A binder for this site on ribosomal RNA large subunit methyltransferase H, from a Gammaproteobacteria bacterium, faces a mixed chemical problem. Helices, strands and loops meet here, placing charged side chains and exposed backbone beside aromatic and aliphatic groups. Polar atoms that give up water need new partners, while nonpolar surfaces need a close fit.

The target sequence is: MLKLEIISIGTAYPAWIKDALSEYQKRLGNQCKLSLKEIPIVKNNKKGNSSEKKLEEGNRIESFIDRSSYIVAMDQKGSQWTSESLAKKLVAWSLSKSKFQFLIGGPEGLSSAVLDRSDIIWSLSKLTLPHALARLVLLEQLYRAFMINNKHPYHR

The starting binder, a nanobody, is: QVQLVESGGGLVQPGGSLRLSCAASGSILRLSTVGWYRQAPGEQRESVASMTPRGSANYADSVKGRFTISRDNAKNTVALQMNSLKPEDTAVYYCHALDFQSEDILDYWGQGTQVTVSS

A model of the two together, with the target as the first chain:
């Protein structure tokens, strides 16, 4: 069974976000082994420099990357795909890797070091999304991709 | 228009070594999964080794410990070091690249280089 891990910056979410995440975990549980890893946001404790926050958050993300995983970086400057394209890619990726790790940065985004160590850079939207909502959109798109591959009418 | 060009094939005695190289036109390899396939006469083309953009490698069981895939993104090349060669390794070897970054999944093949292991 395919293993999916979402590694994201941020741990404090409104109840409606937590409820939605729980719903997607249930839906995806029949399709894959889903893991959510939440990393606290780096606070302003010294200089408050956005580049330093980004770098520290990147270092924390890198500590959870498995050597054998296919690494998908979520970044607004990445490629955009249709749901059908994502479904095809998910099948193709699974032929050689059994674990995928999806990386979502904090408010400052992913560091260039993390992006350089990723296998693919994917953009969910040209629009700016808060990181909590980006995580929900990612889970929805992954679920939809599974339903496309199962030929389920969920995808019209 | 991406082109992949293999080099380094040839005739070698059992137990010998060869290093295959593959040069790509353009910068496609940086974000591609690269690999080597081989095909002996009358057989299906089979995967030998592959490597993801970040450097995660996979090998066929028949070549583990003997073959090593590497990539040099700055030179836009991929290589296959083949040690302890056996007659069973005789085949045409093909360089392969998979680009998952675009909307379509795009794959590219070289024209192949012959490797012959014979006494």
């Amino acid at each position: 069974m395919l293993k999916l891990e979402i590694i994201s910056i941020g741990t404090a979410y409104p109840a409606w976000i937590k409820d939605a995440l729980s719903e997607y975990q249930k839906r995806l549980g029949n399709q894959c082994k889903l893991s959510l890893k939440e990393i606290p946001i780096v606070k302003n404790n010294k200089k408050g420099n956005s580049s330093e926050k980004k770098l520290e958050e990147g270092n924390r993300i890198e500590s959870f990357i498995d050597r054998s995983s296919y690494i998908v970086a979520m970044d607004q400057k990445g490629s955009q795909w249709t749901s059908e394209s994502l479904a095809k890619k998910l099948v193709a990726w699974s032929l050689s890797k059994s674990k995928f790790q999806f990386l979502i940065g904090g408010p400052e985004g992913l560091s260039s070091a993390v992006l350089d160590r990723s296998d693919i850079i994917w953009s969910l939207s040209k629009l700016t999304l808060p990181h909590a909502l980006a995580r929900l959109v990612l889970l929805e798109q992954l679920y939809r991709a599974f339903m496309i591959n199962n030929k389920h009418p969920y995808h019209r | 228009q991406v082109q992949l060009v293999e080099s380094g094939g040839g005739l070698v005695q059992p137990g010998g070594s060869l290093r295959l190289s593959c040069a790509a036109s353009g910068s496609i390899l940086r974000l591609s999964t690269v690999g080597w396939y081989r095909q002996a006469p009358g057989e299906q083309r089979e995967s030998v080794a592959s490597m993801t953009p970040r450097g995660s490698a996979n090998y066929a069981d028949s070549v583990k410990g003997r073959f090593t895939i590497s990539r040099d993104n700055a030179k836009n090349t991929v290589a296959l070091q083949m040690n302890s060669l056996k007659p069973e390794d005789t085949a045409v070897y093909y360089c392969h690249a998979l680009d998952f970054q675009s909307e379509d999944i795009l794959d590219y093949w070289g024209q192949g280089t012959q490797v012959t292991v014979s006494s």

Residues are numbered sequentially along each chain, not by an antibody scheme. Every structure and outcome here is a computed picture of the interface, with no laboratory measurement behind it. Each step changes the parent sequence, meaning the best binder so far.

The first step is I105P, in CDR3, where isoleucine rests against the target's helical K88 and K89. Relative to the parent sequence, the change is predicted to make a far poorer binder. The variant has no reliable placement on the target. Proline may both lose the packing against the lysines and restrict the loop's shape.

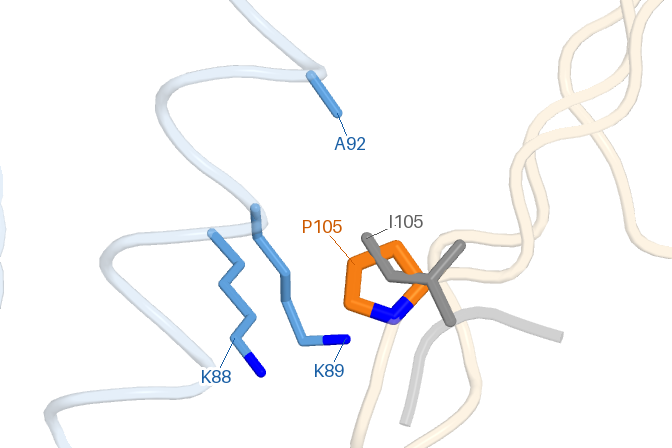
I105P beside target K88, K89 and A92, with the old side chain gray, the new one orange and the target's residues blue. The close-ups each come from a single predicted structure, whose polar contacts are dashed; the description keeps to bonds found in a majority of the models.

Next comes E103P, also in CDR3. The glutamate packs against and hydrogen-bonds to target T82, and its backbone bonds to target S85 and K89. Should this change be made, predicted recognition deteriorates sharply, and no dependable complex emerges. Proline has neither a carboxylate nor a backbone NH, so it probably cannot sustain this network.

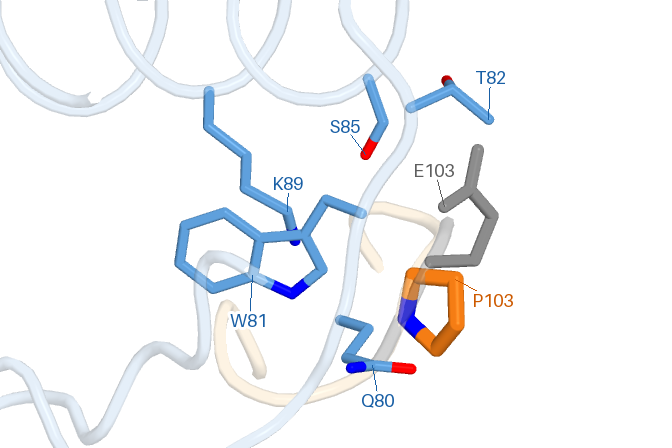
E103P with target Q80, W81, T82, S85 and K89.

F100I replaces a CDR3 ring that lies on target A92 and W93, while the residue's backbone bonds to target K89. In this mutant, predicted binding is greatly diminished, and the binder's position becomes uncertain. Isoleucine is also hydrophobic, so the likely loss is the ring's reach and flat shape.

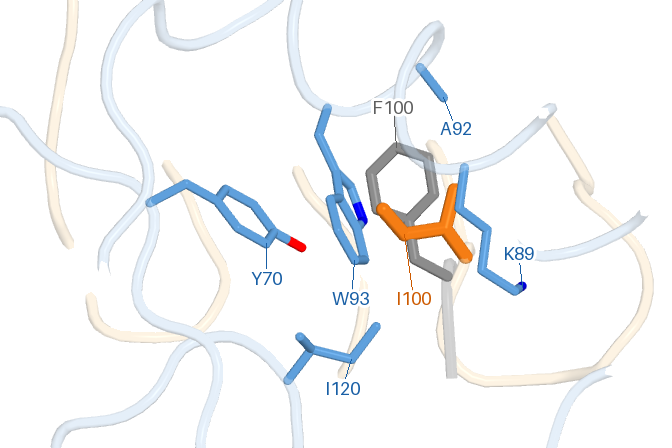
F100I with target Y70, K89, A92, W93 and I120.

S102P alters a CDR3 serine whose contact is a backbone hydrogen bond to target K89. Here the change lowers predicted binding steeply, leaving no trustworthy arrangement to inspect. Proline limits backbone angles, which this particular parent sequence may not accommodate.

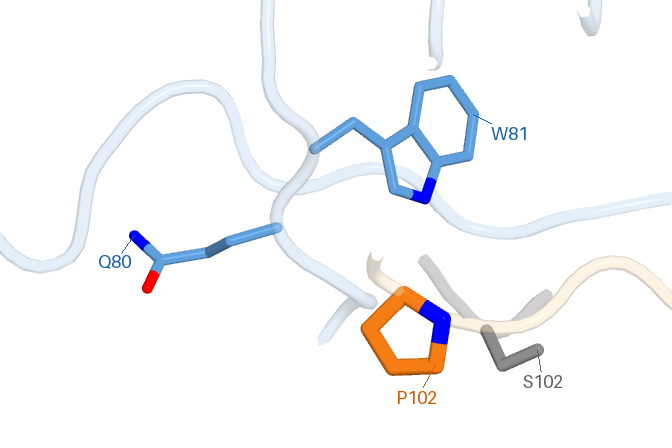
S102P near target Q80 and W81.

The next step combines S56V, D104N and I105L. In CDR2, S56 hydrogen-bonds to target K97 and the backbone of target R67. In CDR3, D104 only grazes target K89, and I105 lies against target K88 and K89. Compared with the parent sequence, the combination is predicted to reduce affinity. V56 trades its hydrogen bonds for packing on target S68, N104 remains marginal, and L105 keeps only K88. Elsewhere, binder P53 and F100 gain packing, but E103 loses its bonds to target T82 and R54 its packing on target R117. The losses may outweigh the gains, though no single change can be blamed.

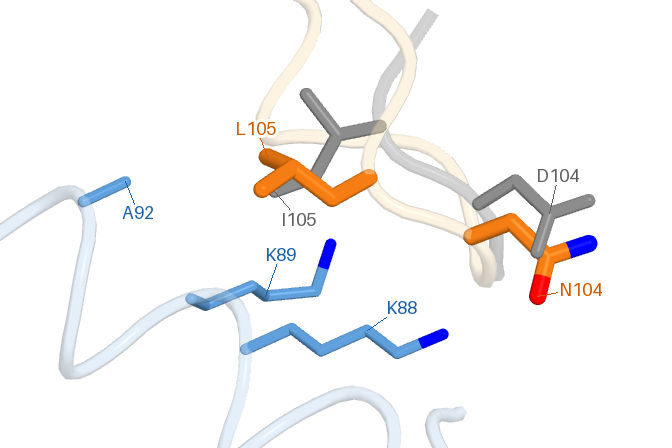
I105L and D104N with target K88, K89 and A92.

L31F enlarges a CDR1 leucine that makes only glancing contact with target D119. Versus the parent sequence, the variant is predicted to bind better, and F31 is carried forward. The ring packs on target I120 and I121, apparently covering a nonpolar stretch of strand that leucine leaves unused.

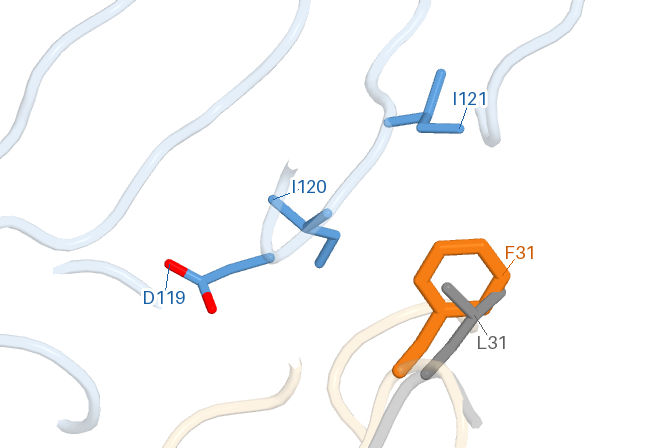
L31F with target D119, I120 and I121.

R54W, S56G and F100Y are tried together. R54, in CDR2, hydrogen-bonds to the backbone of target D66, R67 and S69, packs on target I71, R117 and D119, and holds D119 by a salt bridge and a backbone bond. S56 bonds to target R67 and K97, and F100 lies on target A92 and W93. Relative to the parent sequence, these changes are predicted to make a much poorer binder, with no settled position on the target. Tryptophan cannot reproduce arginine's charge and spread of hydrogen bonds, a plausible cause, although the other changes may contribute.

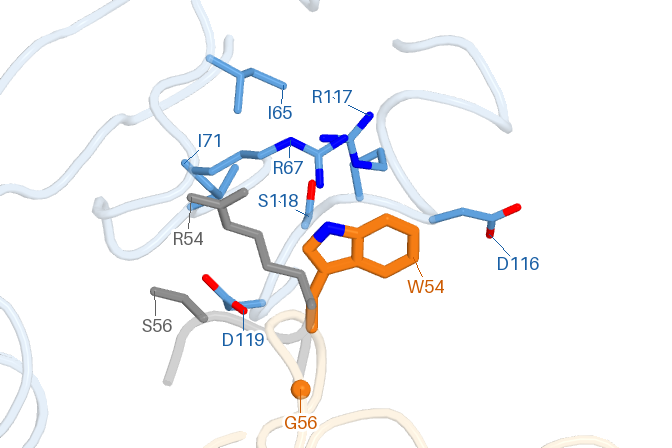
R54W and S56G with target I65, R67, I71, D116, R117, S118 and D119.

R30Q and R54K replace two arginines. R30, in CDR1, hydrogen-bonds to the backbone of target L115, D116 and S118, at the end of a helix, while R54 makes the network just described. Should both changes be made, recognition is expected to deteriorate severely. No convincing complex forms in the prediction. Lysine keeps the charge and glutamine can donate hydrogen bonds, but neither has arginine's flat, many-donor guanidinium group. That geometry probably matters at one or both positions.

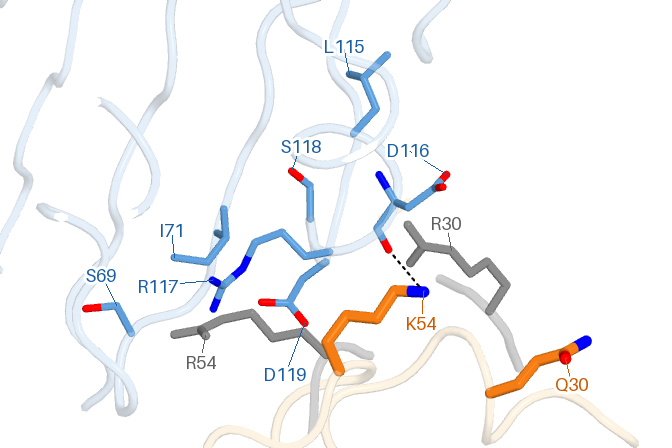
R54K and R30Q with target S69, I71 and L115 through D119.

S56E puts a negative charge in place of the serine that bonds to target R67 and K97. The mutant's predicted binding is strongly diminished. E56 scarcely reaches either basic residue, and although binder R54 gains packing on R67, binder T52 loses its contacts with target Y70 and D119. Nearby opposite charges do not guarantee a salt bridge, and glutamate seems to forfeit the serine's bonds without replacing them.

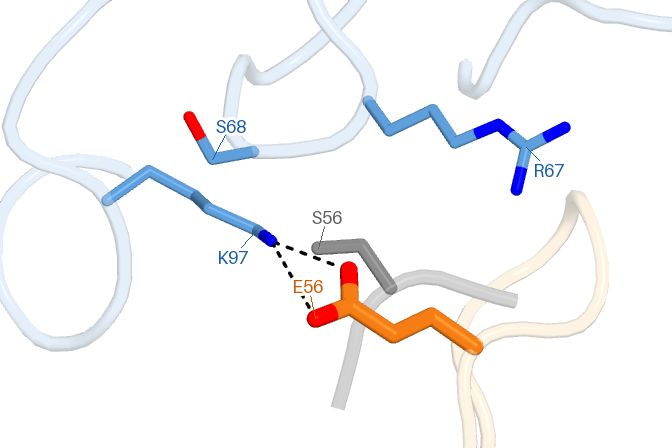
S56E with target R67, S68 and K97.

The following step joins R30W, F31L and Q101L. R30 bonds to target backbone, and F31 covers target I120 and I121. Q101, in CDR3, packs against target S79 and hydrogen-bonds to target S79, W81 and I121. Here the changes lower predicted binding drastically, and the variant cannot be placed with confidence. Polar side-chain bonds and the ring's packing are removed at once, so their separate costs are unknown.

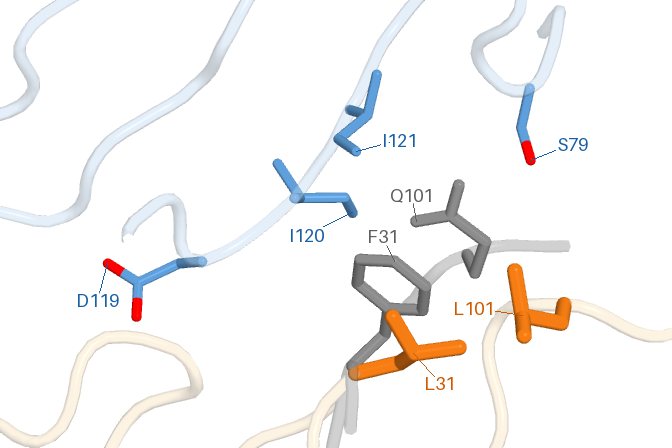
Q101L and F31L, with the variant overlaid on the earlier design's pose, near target S79, D119, I120 and I121.

S56Y again replaces the serine bonded to target R67 and K97. Compared with the parent sequence, it is predicted to enhance affinity, and Y56 is retained. The tyrosine packs on target R67 and S68, while binder E103 loses its bonds to target T82. A broad ring against this loop seems to repay the lost hydrogen bonds, as the smaller valine or charged glutamate may not.

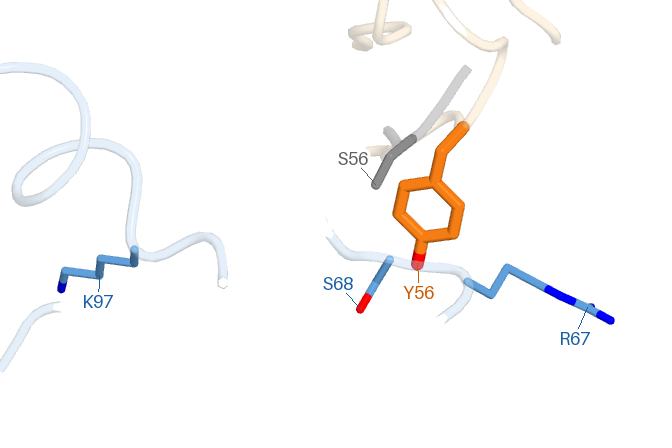
S56Y with target R67, S68 and K97.

R30Y tries an aromatic ring in place of the arginine bonded to the backbone of target L115, D116 and S118. Versus the parent sequence, it is predicted to bind far worse, with no well-defined placement. As a lone change, it shows the importance of position 30. A single hydroxyl probably cannot serve several backbone carbonyls.

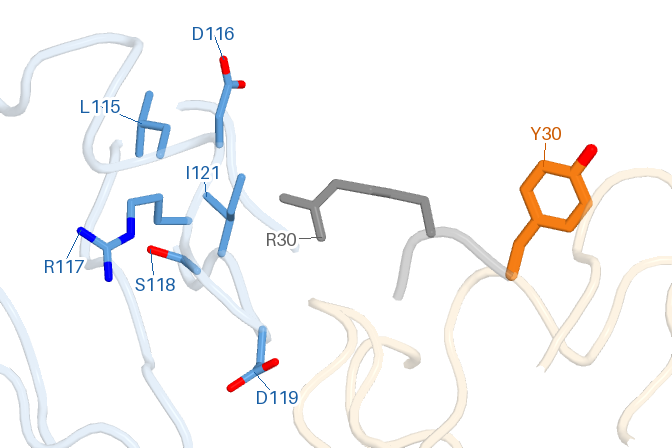
R30Y with target L115 through D119 and I121.

T33I is now paired with S102P. T33, in CDR1, hydrogen-bonds to target Y70, and the backbone of S102 bonds to target K89. Relative to the parent sequence, the pair is predicted to make a far poorer binder, and the complex remains unresolved. This resembles the result for S102P alone and says little about I33.

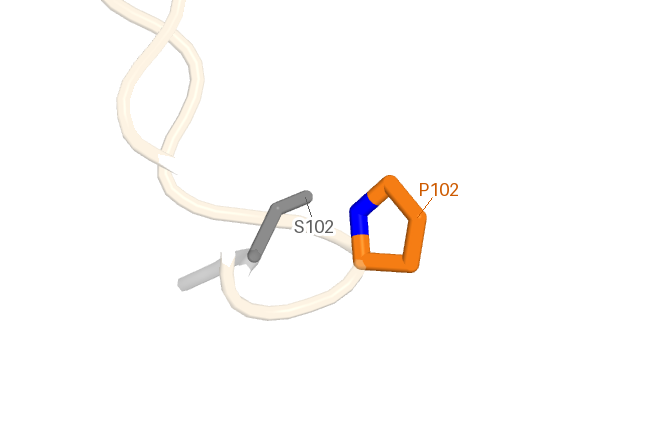
S102P, with the variant overlaid on the earlier design's pose and no target residue near enough to draw.

R54H and F100M alter the arginine paired with target D119 and the ring that now lies on target Y70, A92, W93 and I120. Should they be made, predicted recognition deteriorates greatly, with no credible bound arrangement. Histidine is shorter than arginine and mostly uncharged, and methionine lacks a flat face. Either could account for the loss.

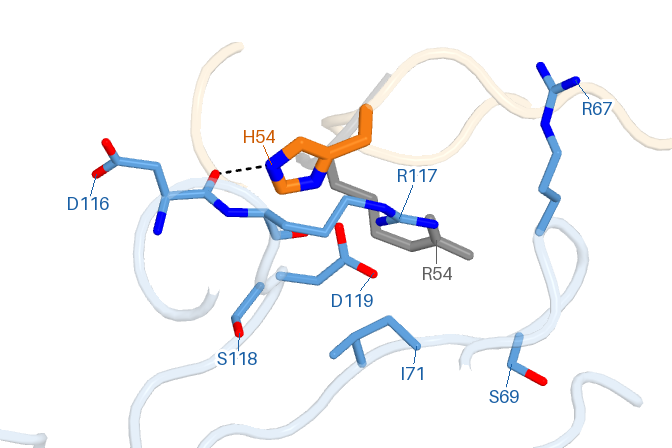
R54H with target R67, S69, I71 and D116 through D119.

Another step brings together I28T and S32F in CDR1 and N58K in CDR2. None of the old residues touches the target consistently. In this mutant, predicted binding is enhanced, and all three changes enter the parent sequence. K58 hydrogen-bonds to target S98, while T28 and F32 still make no lasting contact. Binder Q101 gains packing on target I120, whereas R54 loses packing on target R117 and E103 its backbone bond to target K89. Lysine's reach may help, but so may an effect of the other changes on CDR1's shape.

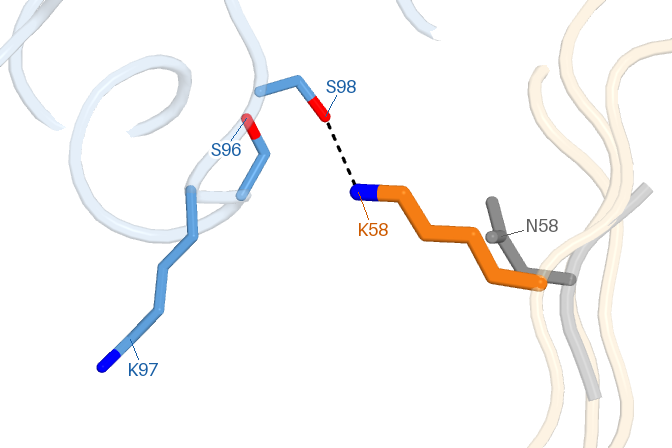
N58K with target S96, K97 and S98.

T33I and S102P are applied to this parent sequence, replacing the threonine bonded to target Y70 and the serine whose backbone bonds to target K89. Here they raise predicted binding, and both are kept. I33 packs on Y70, and P102 preserves the backbone bond, as proline can through its carbonyl. Binder R54 regains target R117, and E103 bonds again to the backbone of target T82. Binder F100 shifts its packing from target Y70 and I120 to K89, and T52 leaves Y70. The same pair fared badly before T28, F32 and K58 arrived, so its effect depends on the surrounding sequence. Proline may now steady a suitable loop shape, but the contacts do not explain the reversal.

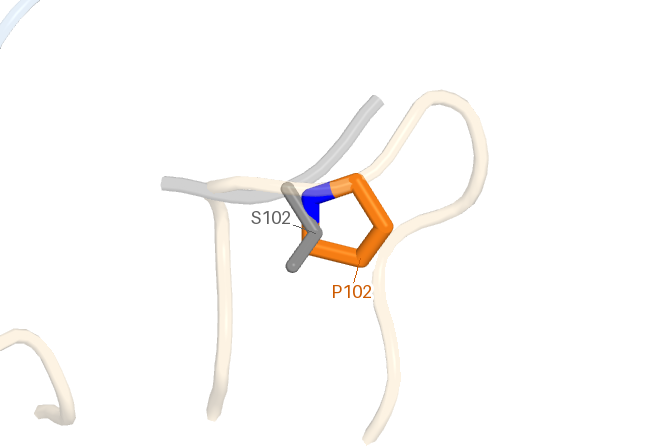
S102P, with no target residue near enough to draw.

R30T shortens the arginine bonded to the backbone of target L115, D116 and S118. Compared with the parent sequence, it is predicted to reduce affinity greatly. T30 makes no persistent contact, probably because it is too short. Binder Y56 gains packing on target K97, but binder F31, K58 and F100 lose contacts with target I121, S98 and K89, respectively, suggesting that R30 helps position the whole binder.

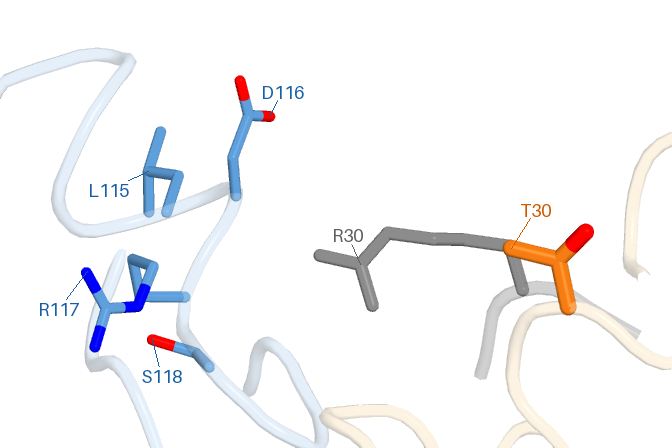
R30T with target L115, D116, R117 and S118.

The best design carries I28T, L31F, S32F, T33I, S56Y, N58K and S102P. It is predicted to bind far better than the starting nanobody, through a confidently modelled interface.

Its sequence is: QVQLVESGGGLVQPGGSLRLSCAASGSTLRFFIVGWYRQAPGEQRESVASMTPRGYAKYADSVKGRFTISRDNAKNTVALQMNSLKPEDTAVYYCHALDFQPEDILDYWGQGTQVTVSS

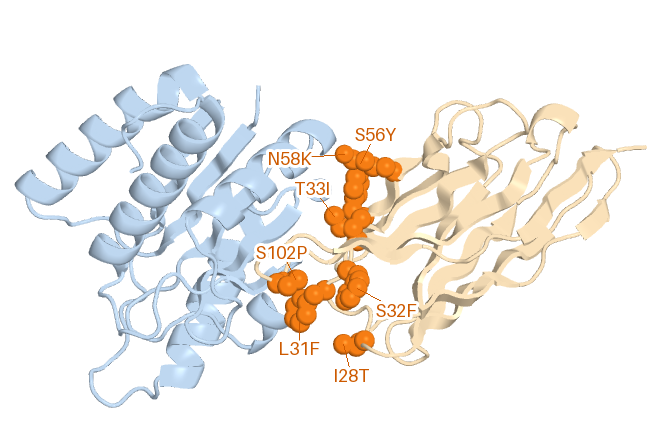
The final complex, with the target pale blue, the binder pale orange and side chains that differ from the start shown as orange spheres.

The predictions favor two binder arginines as anchors: R30 against the backbone of target L115, D116 and S118, and R54 between target D119 and the backbone of D66, R67 and S69. The evidence is more direct for R30, since R54 is only ever changed alongside other residues. Around them, the target appears to reward aromatic rings, with binder F31 on I121, Y56 on R67 and S68, and F100 on K89, A92 and W93. CDR3 does best keeping Q101 and E103 for hydrogen bonds along target S79 to K89, and I105 for packing on K89. Binder K58, reaching target S96 and S98, and I33, on target Y70, are favored as members of their combinations. The predictions argue against replacing either arginine, or placing glutamate at binder position 56, isoleucine at 100 or proline at 103 or 105. They favor proline at 102 only together with I33, once T28, F32 and K58 are present.